User: What chemical problem does a binder face on the NADPH-dependent F420 reductase from Actinomycetota? Here are the target and a 90-residue starting minibinder.

Target: MRIGILGATGPAGRGLAARLADVGHEVIAGSREKAKAEAAVAELTEKWGERVARITPGDNSDACNADVVVLAVNADAALDTCRNFAEELQGRIVVSMANHLQRNGNEFNAILPPHGSIAKEIQVLLWKSQVVTAFHLVPAAEFGRLYEAMESDVVACGDDDEARNTLMEIIRTIPDLRAFDGGSLENAVGMETFAAVLLTINIRHKVRAGLRLSGV

Starting binder: SEEREEIAEELNDEASKLDDEDLESLQDEDFAESFLESFSKKNGYEDLVSEIEFVFVQNLGYNDDGDITETDVSFLFNDDSEVDIKIEKN

The predicted pose of the binder on its target:
Amino acid sequence: MRIGILGATGPAGRGLAARLADVGHEVIAGSREKAKAEAAVAELTEKWGERVARITPGDNSDACNADVVVLAVNADAALDTCRNFAEELQGRIVVSMANHLQRNGNEFNAILPPHGSIAKEIQVLLWKSQVVTAFHLVPAAEFGRLYEAMESDVVACGDDDEARNTLMEIIRTIPDLRAFDGGSLENAVGMETFAAVLLTINIRHKVRAGLRLSGV
Amino acid sequence: SEEREEIAEELNDEASKLDDEDLESLQDEDFAESFLESFSKKNGYEDLVSEIEFVFVQNLGYNDDGDITETDVSFLFNDDSEVDIKIEKN
Repeated sequence: MRIGILGATGPAGRGLAARLADVGHEVIAGSREKAKAEAAVAELTEKWGERVARITPGDNSDACNADVVVLAVNADAALDTCRNFAEELQGRIVVSMANHLQRNGNEFNAILPPHGSIAKEIQVLLWKSQVVTAFHLVPAAEFGRLYEAMESDVVACGDDDEARNTLMEIIRTIPDLRAFDGGSLENAVGMETFAAVLLTINIRHKVRAGLRLSGV
Repeated sequence: SEEREEIAEELNDEASKLDDEDLESLQDEDFAESFLESFSKKNGYEDLVSEIEFVFVQNLGYNDDGDITETDVSFLFNDDSEVDIKIEKN
């Protein structure tokens, strides 16, 4: 499948690009500056070789030319990116993975936007796109470690059933990731806010915990 | 403690001198531990790395390209003390 990543020069976007390319997806690694995407892809190629050969660098406009477009940027940048590329994203599946968190010592708290979740803010801006959510609880560092399995559960939320199912199929191509249907975008806030709880657990218990659903 | 605060100040000063590539590498917990090891040897704190219980990295700020502009790197020690590197890029 052809997958565009906006903001692919950061750790999460870079790691996700590598994971998706390693399992056979065609990936367009996007950046505001194409030269930065080229440098990031060159670094990935030096490190992983043929495993990441399916990554093509581009600007963010190039990365919008895909079946599925991932917003691999923070919450504020995601909203600005959506405003700038709304027309190019029309009719496409758009994946939000943004959290909006603040840290106070050994505790993290979620910051809630006016419409209840970042994903819903994005869907308002991208009313002609199918917004889905994923990866909120997957540590960015684990994406980039292709030597290691990603033993995490991913909950997908979205109002469009086909878009949500497409996203879950993509997730299931990555070894040891499991995908679960979280329902509509009304449930996105649950995943976004639990990221704060999970990070609080991780720092207080000195672990690198992820989500694993029991009884499934 | 006063010693941990002094170490934190010196460590942040060293981190502020890193180029962009090394600053981005501090987001990798293994690289962050190696950075502390190098700092420790240079400044006479040779036992710091052996006293680490956990390294926690959290990226707090990003620009529009997804590049990290604000990061906390926390070294949690066996005696329940903590030293943080707080990184900001322009």

Reply: The site mixes positive charge with nonpolar patches, so a binder has to accommodate both. The acidic starting design lays its first strand along the target's K206 to R208, reaches F108 and I203, and places a loop by T9, P11, R32 and K36. All structures here are modelled, and any gain, loss or retention of binding is computed rather than measured.

User: What happens with E29Y, V55E and D64R together?

Reply: The variant ranks far lower than the starting design, with no reliable binding pose. The binder's E29, in the third helix, formed a salt bridge with the target's R208, and V55, in the first strand, hydrogen-bonded to R208 through its backbone. D64, in a loop, lay near the target's like-charged D80. Arginine could ease that repulsion, but these simultaneous mutations cannot be judged separately.

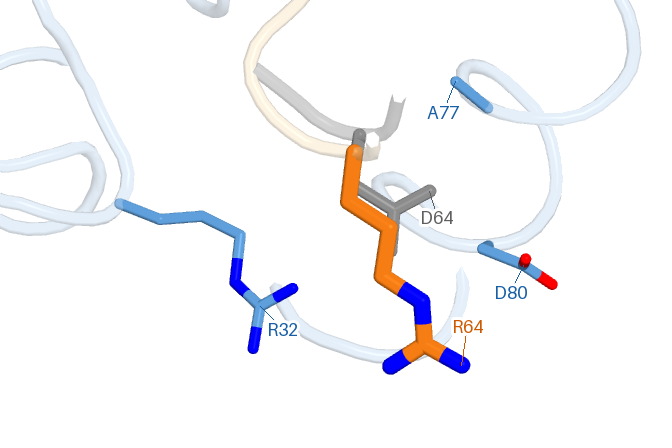
D64R is shown with the target's R32, A77 and D80, with the old side chain gray, the new one orange and target residues blue. In every panel, a dashed line is a polar contact in that particular model; the text counts only contacts that most of the models share.

User: How does E53D fare?

Reply: It is predicted to be tolerated, and the starting design stays. In the binder's first strand, aspartate rests against the target's K206 and forms a salt bridge with it, just as glutamate did. The flexible lysine can probably adjust to a shorter partner.

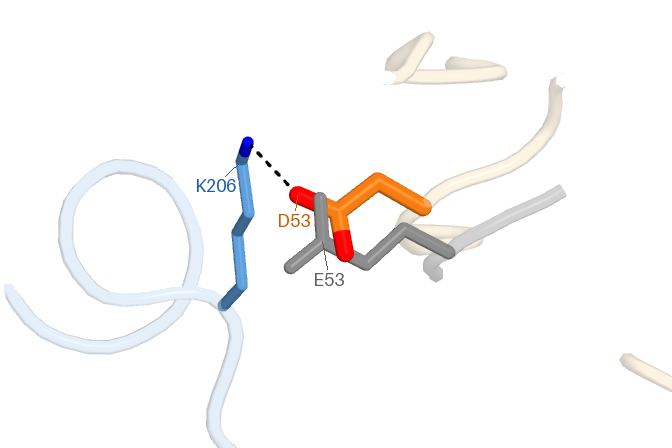
E53D is shown beside the target's K206.

User: And F56K, on the same strand?

Reply: The predicted effect is strongly negative. The binder's F56 lay against the target's F108, N202 and I203, while the lysine variant has no dependable pose. Replacing an aromatic ring with a charged chain is likely costly on this largely nonpolar patch.

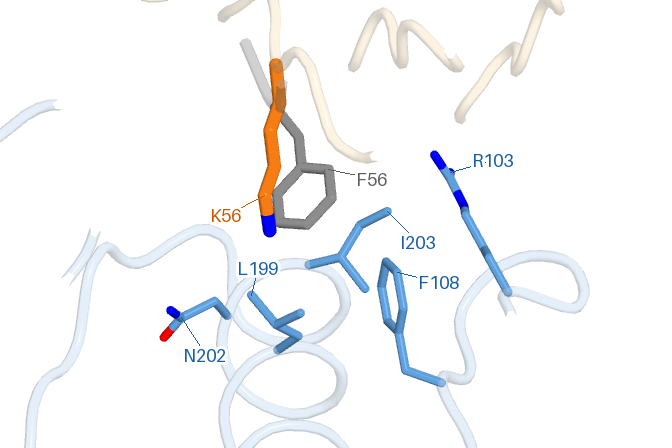
F56K, laid onto the earlier design's pose, is shown with the target's R103, F108, L199, N202 and I203.

User: What does I68V do?

Reply: It is computed to be favorable, and this variant becomes the best design so far. Valine, like isoleucine, sits against the target's P11, and the binder's D64 now also touches the target's A77. The smaller side chain may let the loop settle differently while preserving the nonpolar contact.

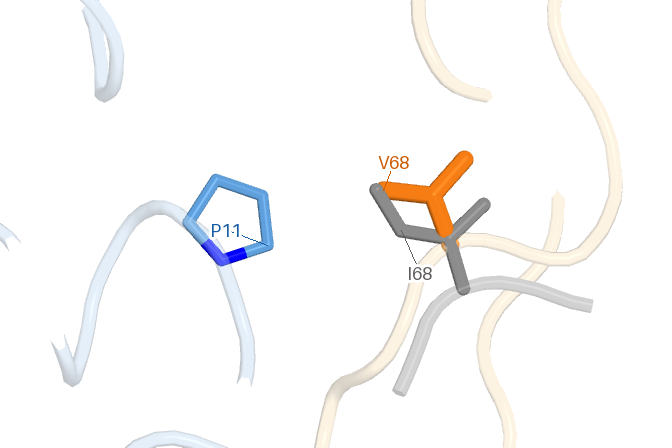
I68V is shown next to the target's P11.

User: With V68 in place, what about D65Y?

Reply: This mutation is predicted to be severely damaging, and no convincing pose emerges. From the binder's loop, D65 hydrogen-bonded to the target's T9, S31 and the backbone of R32, and made salt bridges with R32 and K36. A bulky, neutral tyrosine probably cannot reproduce that compact polar network.

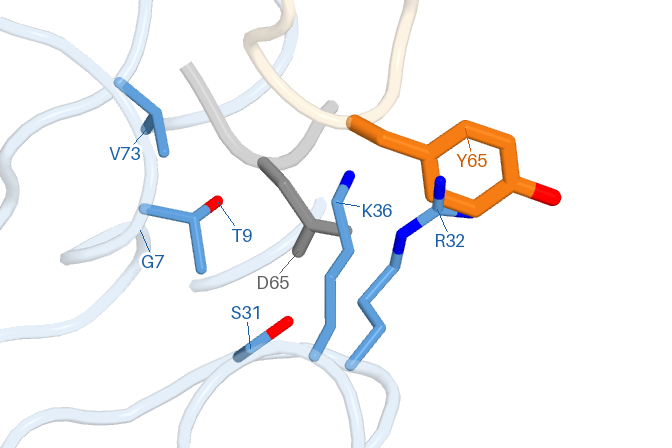
D65Y, overlaid on the earlier design's pose, is shown with the target's G7, T9, S31, R32, K36 and V73.

User: What if the binder takes E53R and D80R?

Reply: The pair ranks far below the best design so far and leaves the pose uncertain. E53 had a salt bridge with the target's K206, which D80, on the binder's third strand, only grazed. Placing arginines around a lysine plausibly turns attraction into repulsion, though the share of each mutation is unknown.

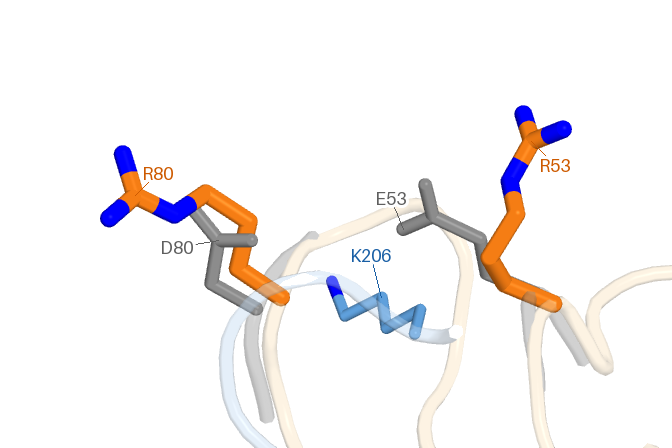
E53R and D80R, placed on the earlier design's pose, are shown with the target's K206.

User: How does E29S compare?

Reply: The predicted effect is neutral, so the mutation is not adopted. Serine hardly reaches the target's R208, giving up glutamate's salt bridge, and the binder's D65 loses its bridge to the target's R32. The ion pair at position 29 therefore appears dispensable.

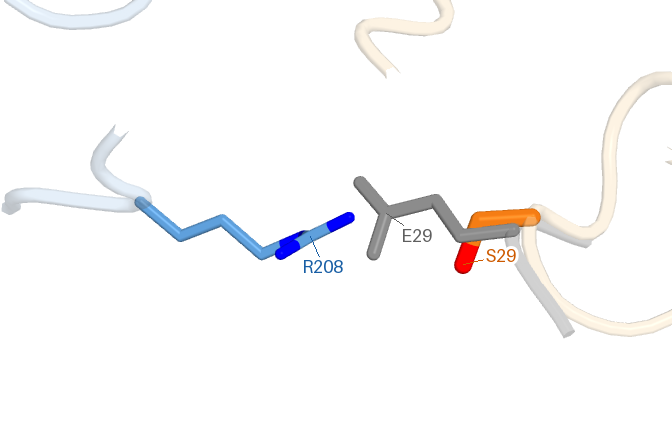
E29S is shown near the target's R208.

User: What comes of F56N?

Reply: It is computed to be highly unfavorable, with no trustworthy pose. Asparagine is small and polar, and presumably cannot cover the target's F108 and I203 as the ring did. Since it is uncharged, lysine's charge is unlikely to be the whole explanation for the earlier loss.

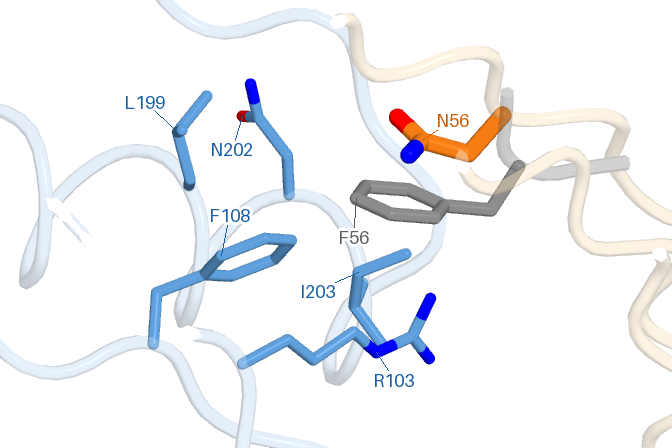
F56N is shown among the target's R103, F108, L199, N202 and I203.

User: And F56L?

Reply: Leucine also ranks much lower, again without a settled pose. It is hydrophobic, but smaller than phenylalanine and branched. Taken together, the substitutions at the binder's position 56 suggest that the target's F108, N202 and I203 call for the size and flat shape of an aromatic ring.

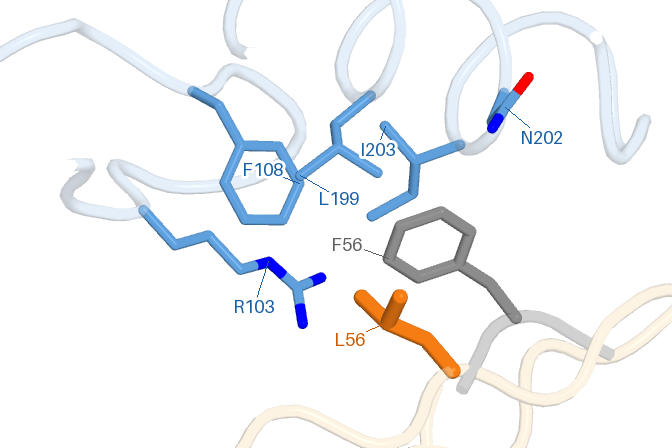
F56L is shown facing the target's R103, F108, L199, N202 and I203.

User: What does E29Y do by itself?

Reply: Its predicted effect is negative. Tyrosine hydrogen-bonds to the target's E142 and leans on R145 and R208, but the salt bridge goes. In the binder's loop, D64 leaves the target's A77 and D65 loses its hydrogen bond to S31. Because serine was tolerated, the ring's bulk is a likelier cause than the missing charge. The drop is smaller than with V55E and D64R alongside, although that variant also lacked V68.

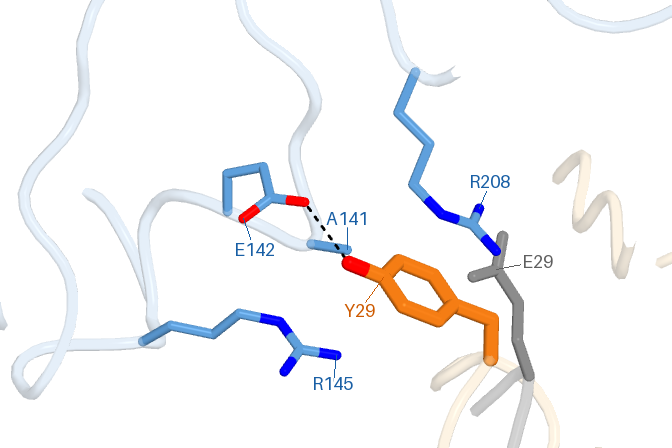
E29Y is shown with the target's A141, E142, R145 and R208.

User: How about L76V, on the binder's second strand?

Reply: The variant ranks lower, so leucine stays. Valine still touches the target's K206, but the binder's D64 loses contact with A77 and D65 its salt bridge with R32. The shorter side chain may cover the lysine's hydrocarbon stem less well.

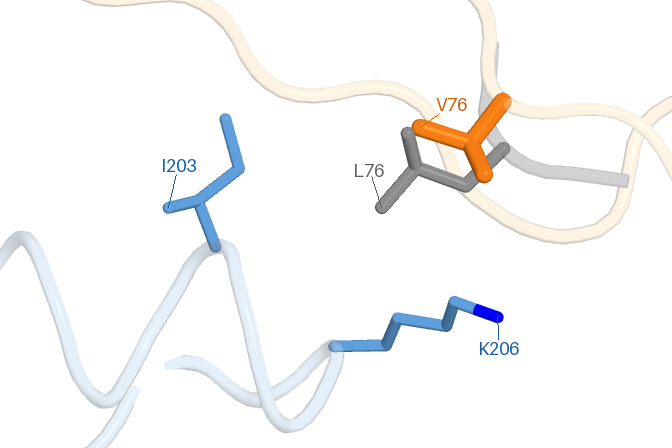
L76V is shown beside the target's I203 and K206.

User: What is the outcome of L60M?

Reply: It is predicted to be advantageous and joins V68 in the best design so far. On the binder's first strand, leucine only brushed the target's R103 and F108, whereas methionine settles against F108. Its longer, flexible chain probably reaches the ring more easily. The gain comes even though the binder's Y62 loses a backbone hydrogen bond to N74 and D64 loses its contact with A77.

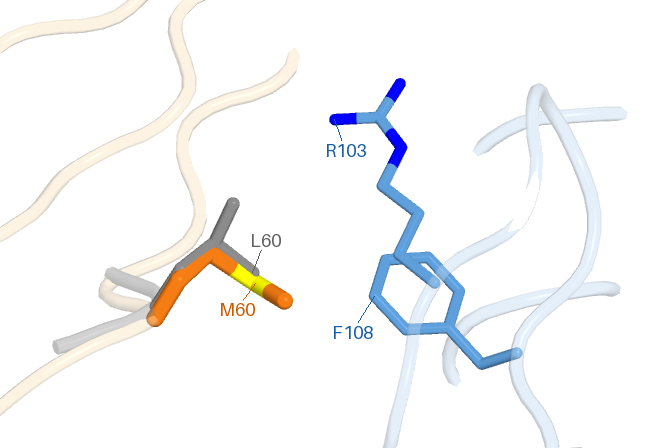
L60M is shown with the target's R103 and F108.

User: What about combining E29R, F54M and D80S?

Reply: That combination is computed to be very unfavorable, and its pose is unresolved. The binder's E29 and D80 had salt bridges with the target's R208 and K206, respectively, while F54, in the first strand, lay across K206, V207 and R208. Removing acids and a ring from this basic stretch could all contribute, but no single mutation can be blamed.

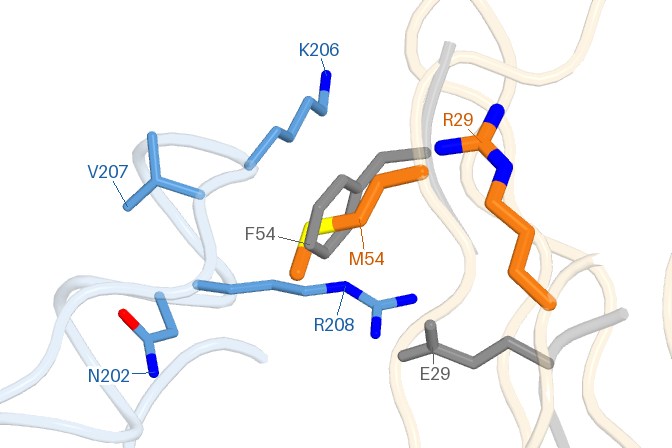
F54M and E29R are shown with the target's N202, K206, V207 and R208.

User: How do Y62E and L76F fare together?

Reply: They rank higher, and both are carried forward. At the end of the binder's first strand, tyrosine simply rested on the target's N74, whereas glutamate forms hydrogen bonds with it that involve both backbones. F76 keeps leucine's contacts with the target's I203 and K206, perhaps covering them more fully. Neither mutation can claim the gain alone.

Elsewhere, the binder's E21 pairs with the target's K47, Q27 makes a backbone hydrogen bond to R208, and D64 returns to A77. The binder's E29, D80 and E82 lose their salt bridges.

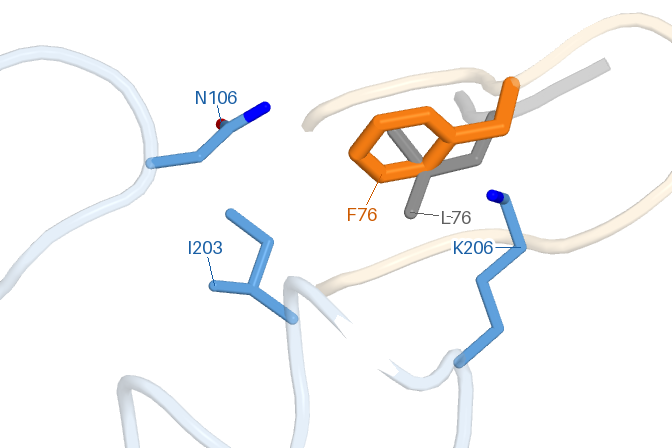
L76F is shown with the target's N106, I203 and K206.

User: What follows from I7V, E29K and F75Y?

Reply: The predicted effect is positive, and all three enter the best design so far. These positions, in the binder's first helix, third helix and second strand, make no lasting contact with the target before or after, so direct contacts do not explain the gain.

The interface does shift. The binder's D20 meets the target's P11, S25 hydrogen-bonds to R145, and D28 forms a salt bridge with R208, while Q27 and V55 lose their backbone hydrogen bonds to R208 and F54 stops touching it. An indirect effect on the binder's shape is possible.

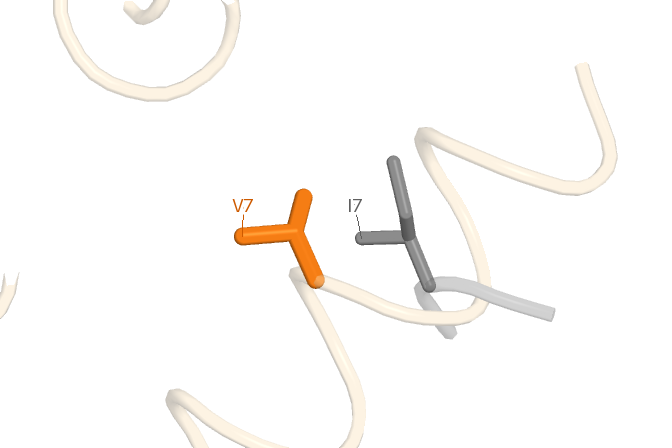
I7V is shown, with no target residue close enough to be drawn.

User: And E6K with Q27S?

Reply: They are predicted to be tolerated, with no real change in rank, and are not kept. The binder's position 6, in the first helix, has no stable target contact with either side chain. Position 27, in the second helix, only skims the target's R208 either way. The binder's D65 regains a backbone hydrogen bond to T9 and a salt bridge with R32, without evident benefit.

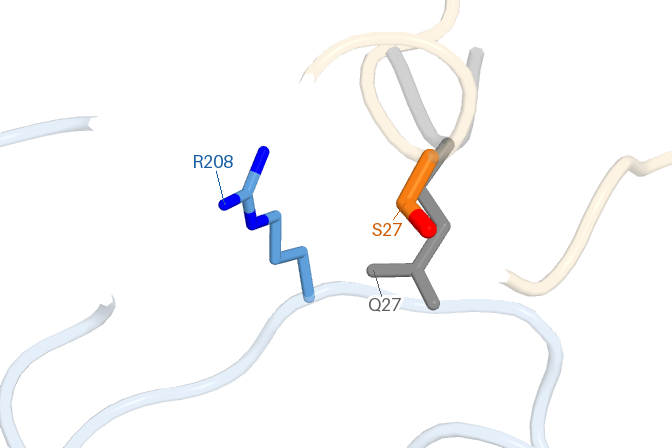
Q27S is shown near the target's R208.

User: What do N63D and N78K do in the binder's loops?

Reply: Together they are predicted to be damaging, and both are dropped. D63 remains at the fringe of the target's K36 and N74, now also grazing A77, and position 78 has no persistent contact before or after. The losses lie in the binder's second helix, where D20 leaves the target's P11 and E24 leaves A141. The local contacts do not reveal why, or which mutation is responsible.

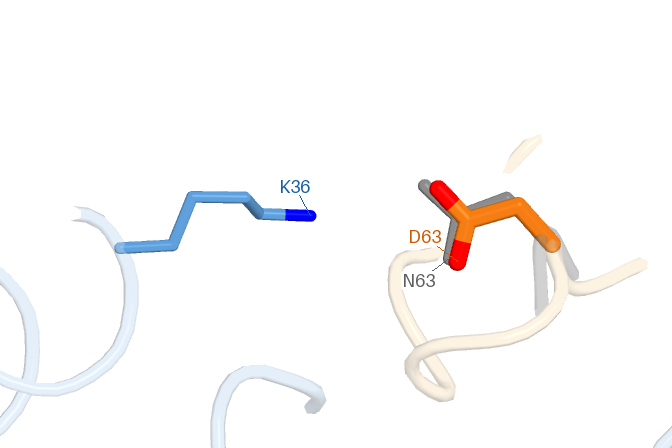
N63D is shown beside the target's K36.

User: What about Q27S with Y45Q?

Reply: The variant ranks about level with the best design so far, which stays unchanged. Serine again scarcely touches the target's R208, and the binder's loop position 45 has no consistent contact with either residue. The binder's E24 picks up contact with the target's A140, including a hydrogen bond to its backbone, while D65 gains a salt bridge with R32 and no longer rests on S31. These adjustments seem to add up to little.

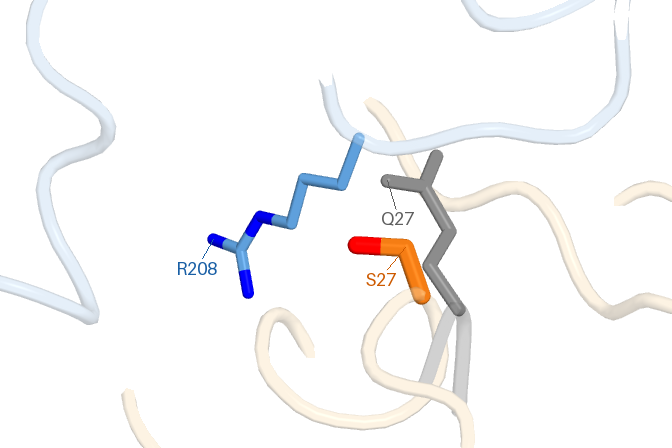
Q27S is shown with the target's R208.

User: Which design is best overall?

Reply: The one carrying I7V, E29K, L60M, Y62E, I68V, F75Y and L76F. It ranks far higher than the starting design, and its interface is predicted with confidence.

Final binder: SEEREEVAEELNDEASKLDDEDLESLQDKDFAESFLESFSKKNGYEDLVSEIEFVFVQNMGENDDGDVTETDVSYFFNDDSEVDIKIEKN

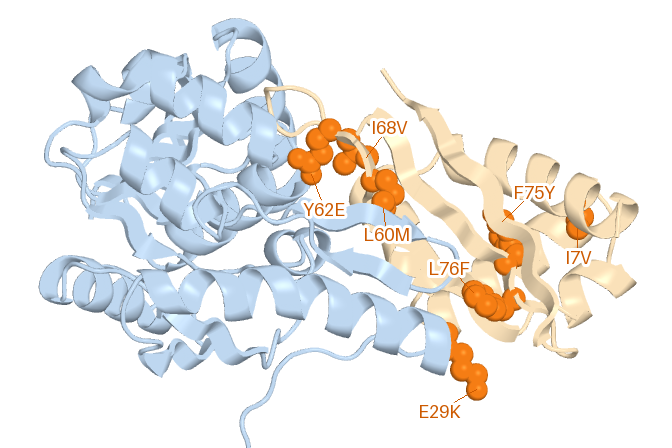
The whole final complex is shown with the target pale blue, the binder pale orange and the side chains that differ from the start as orange spheres.

User: So what does this target want from a binder?

Reply: The predictions favor a nonpolar center surrounded by acidic and polar groups. On the binder's strands, they favor phenylalanine at 56 against the target's F108, N202 and I203, and methionine at 60 against F108. F54 and F76 flank the target's K206, and E62 hydrogen-bonds to N74, though none of these was tested in isolation. In the loop, they favor aspartate at 65 by the target's S31, R32 and K36, and valine at 68 on P11.

Around that center, the modelled interface pairs the binder's E53 and D80 with the target's K206, D72 and D84 with R103, D67 with K36, and D28 with R208. Either acid serves at 53, and position 29 needs none.

The predictions argue against lysine, asparagine or even leucine at 56, tyrosine at 65 or 29, valine at 76, and paired arginines at 53 and 80 facing the target's K206.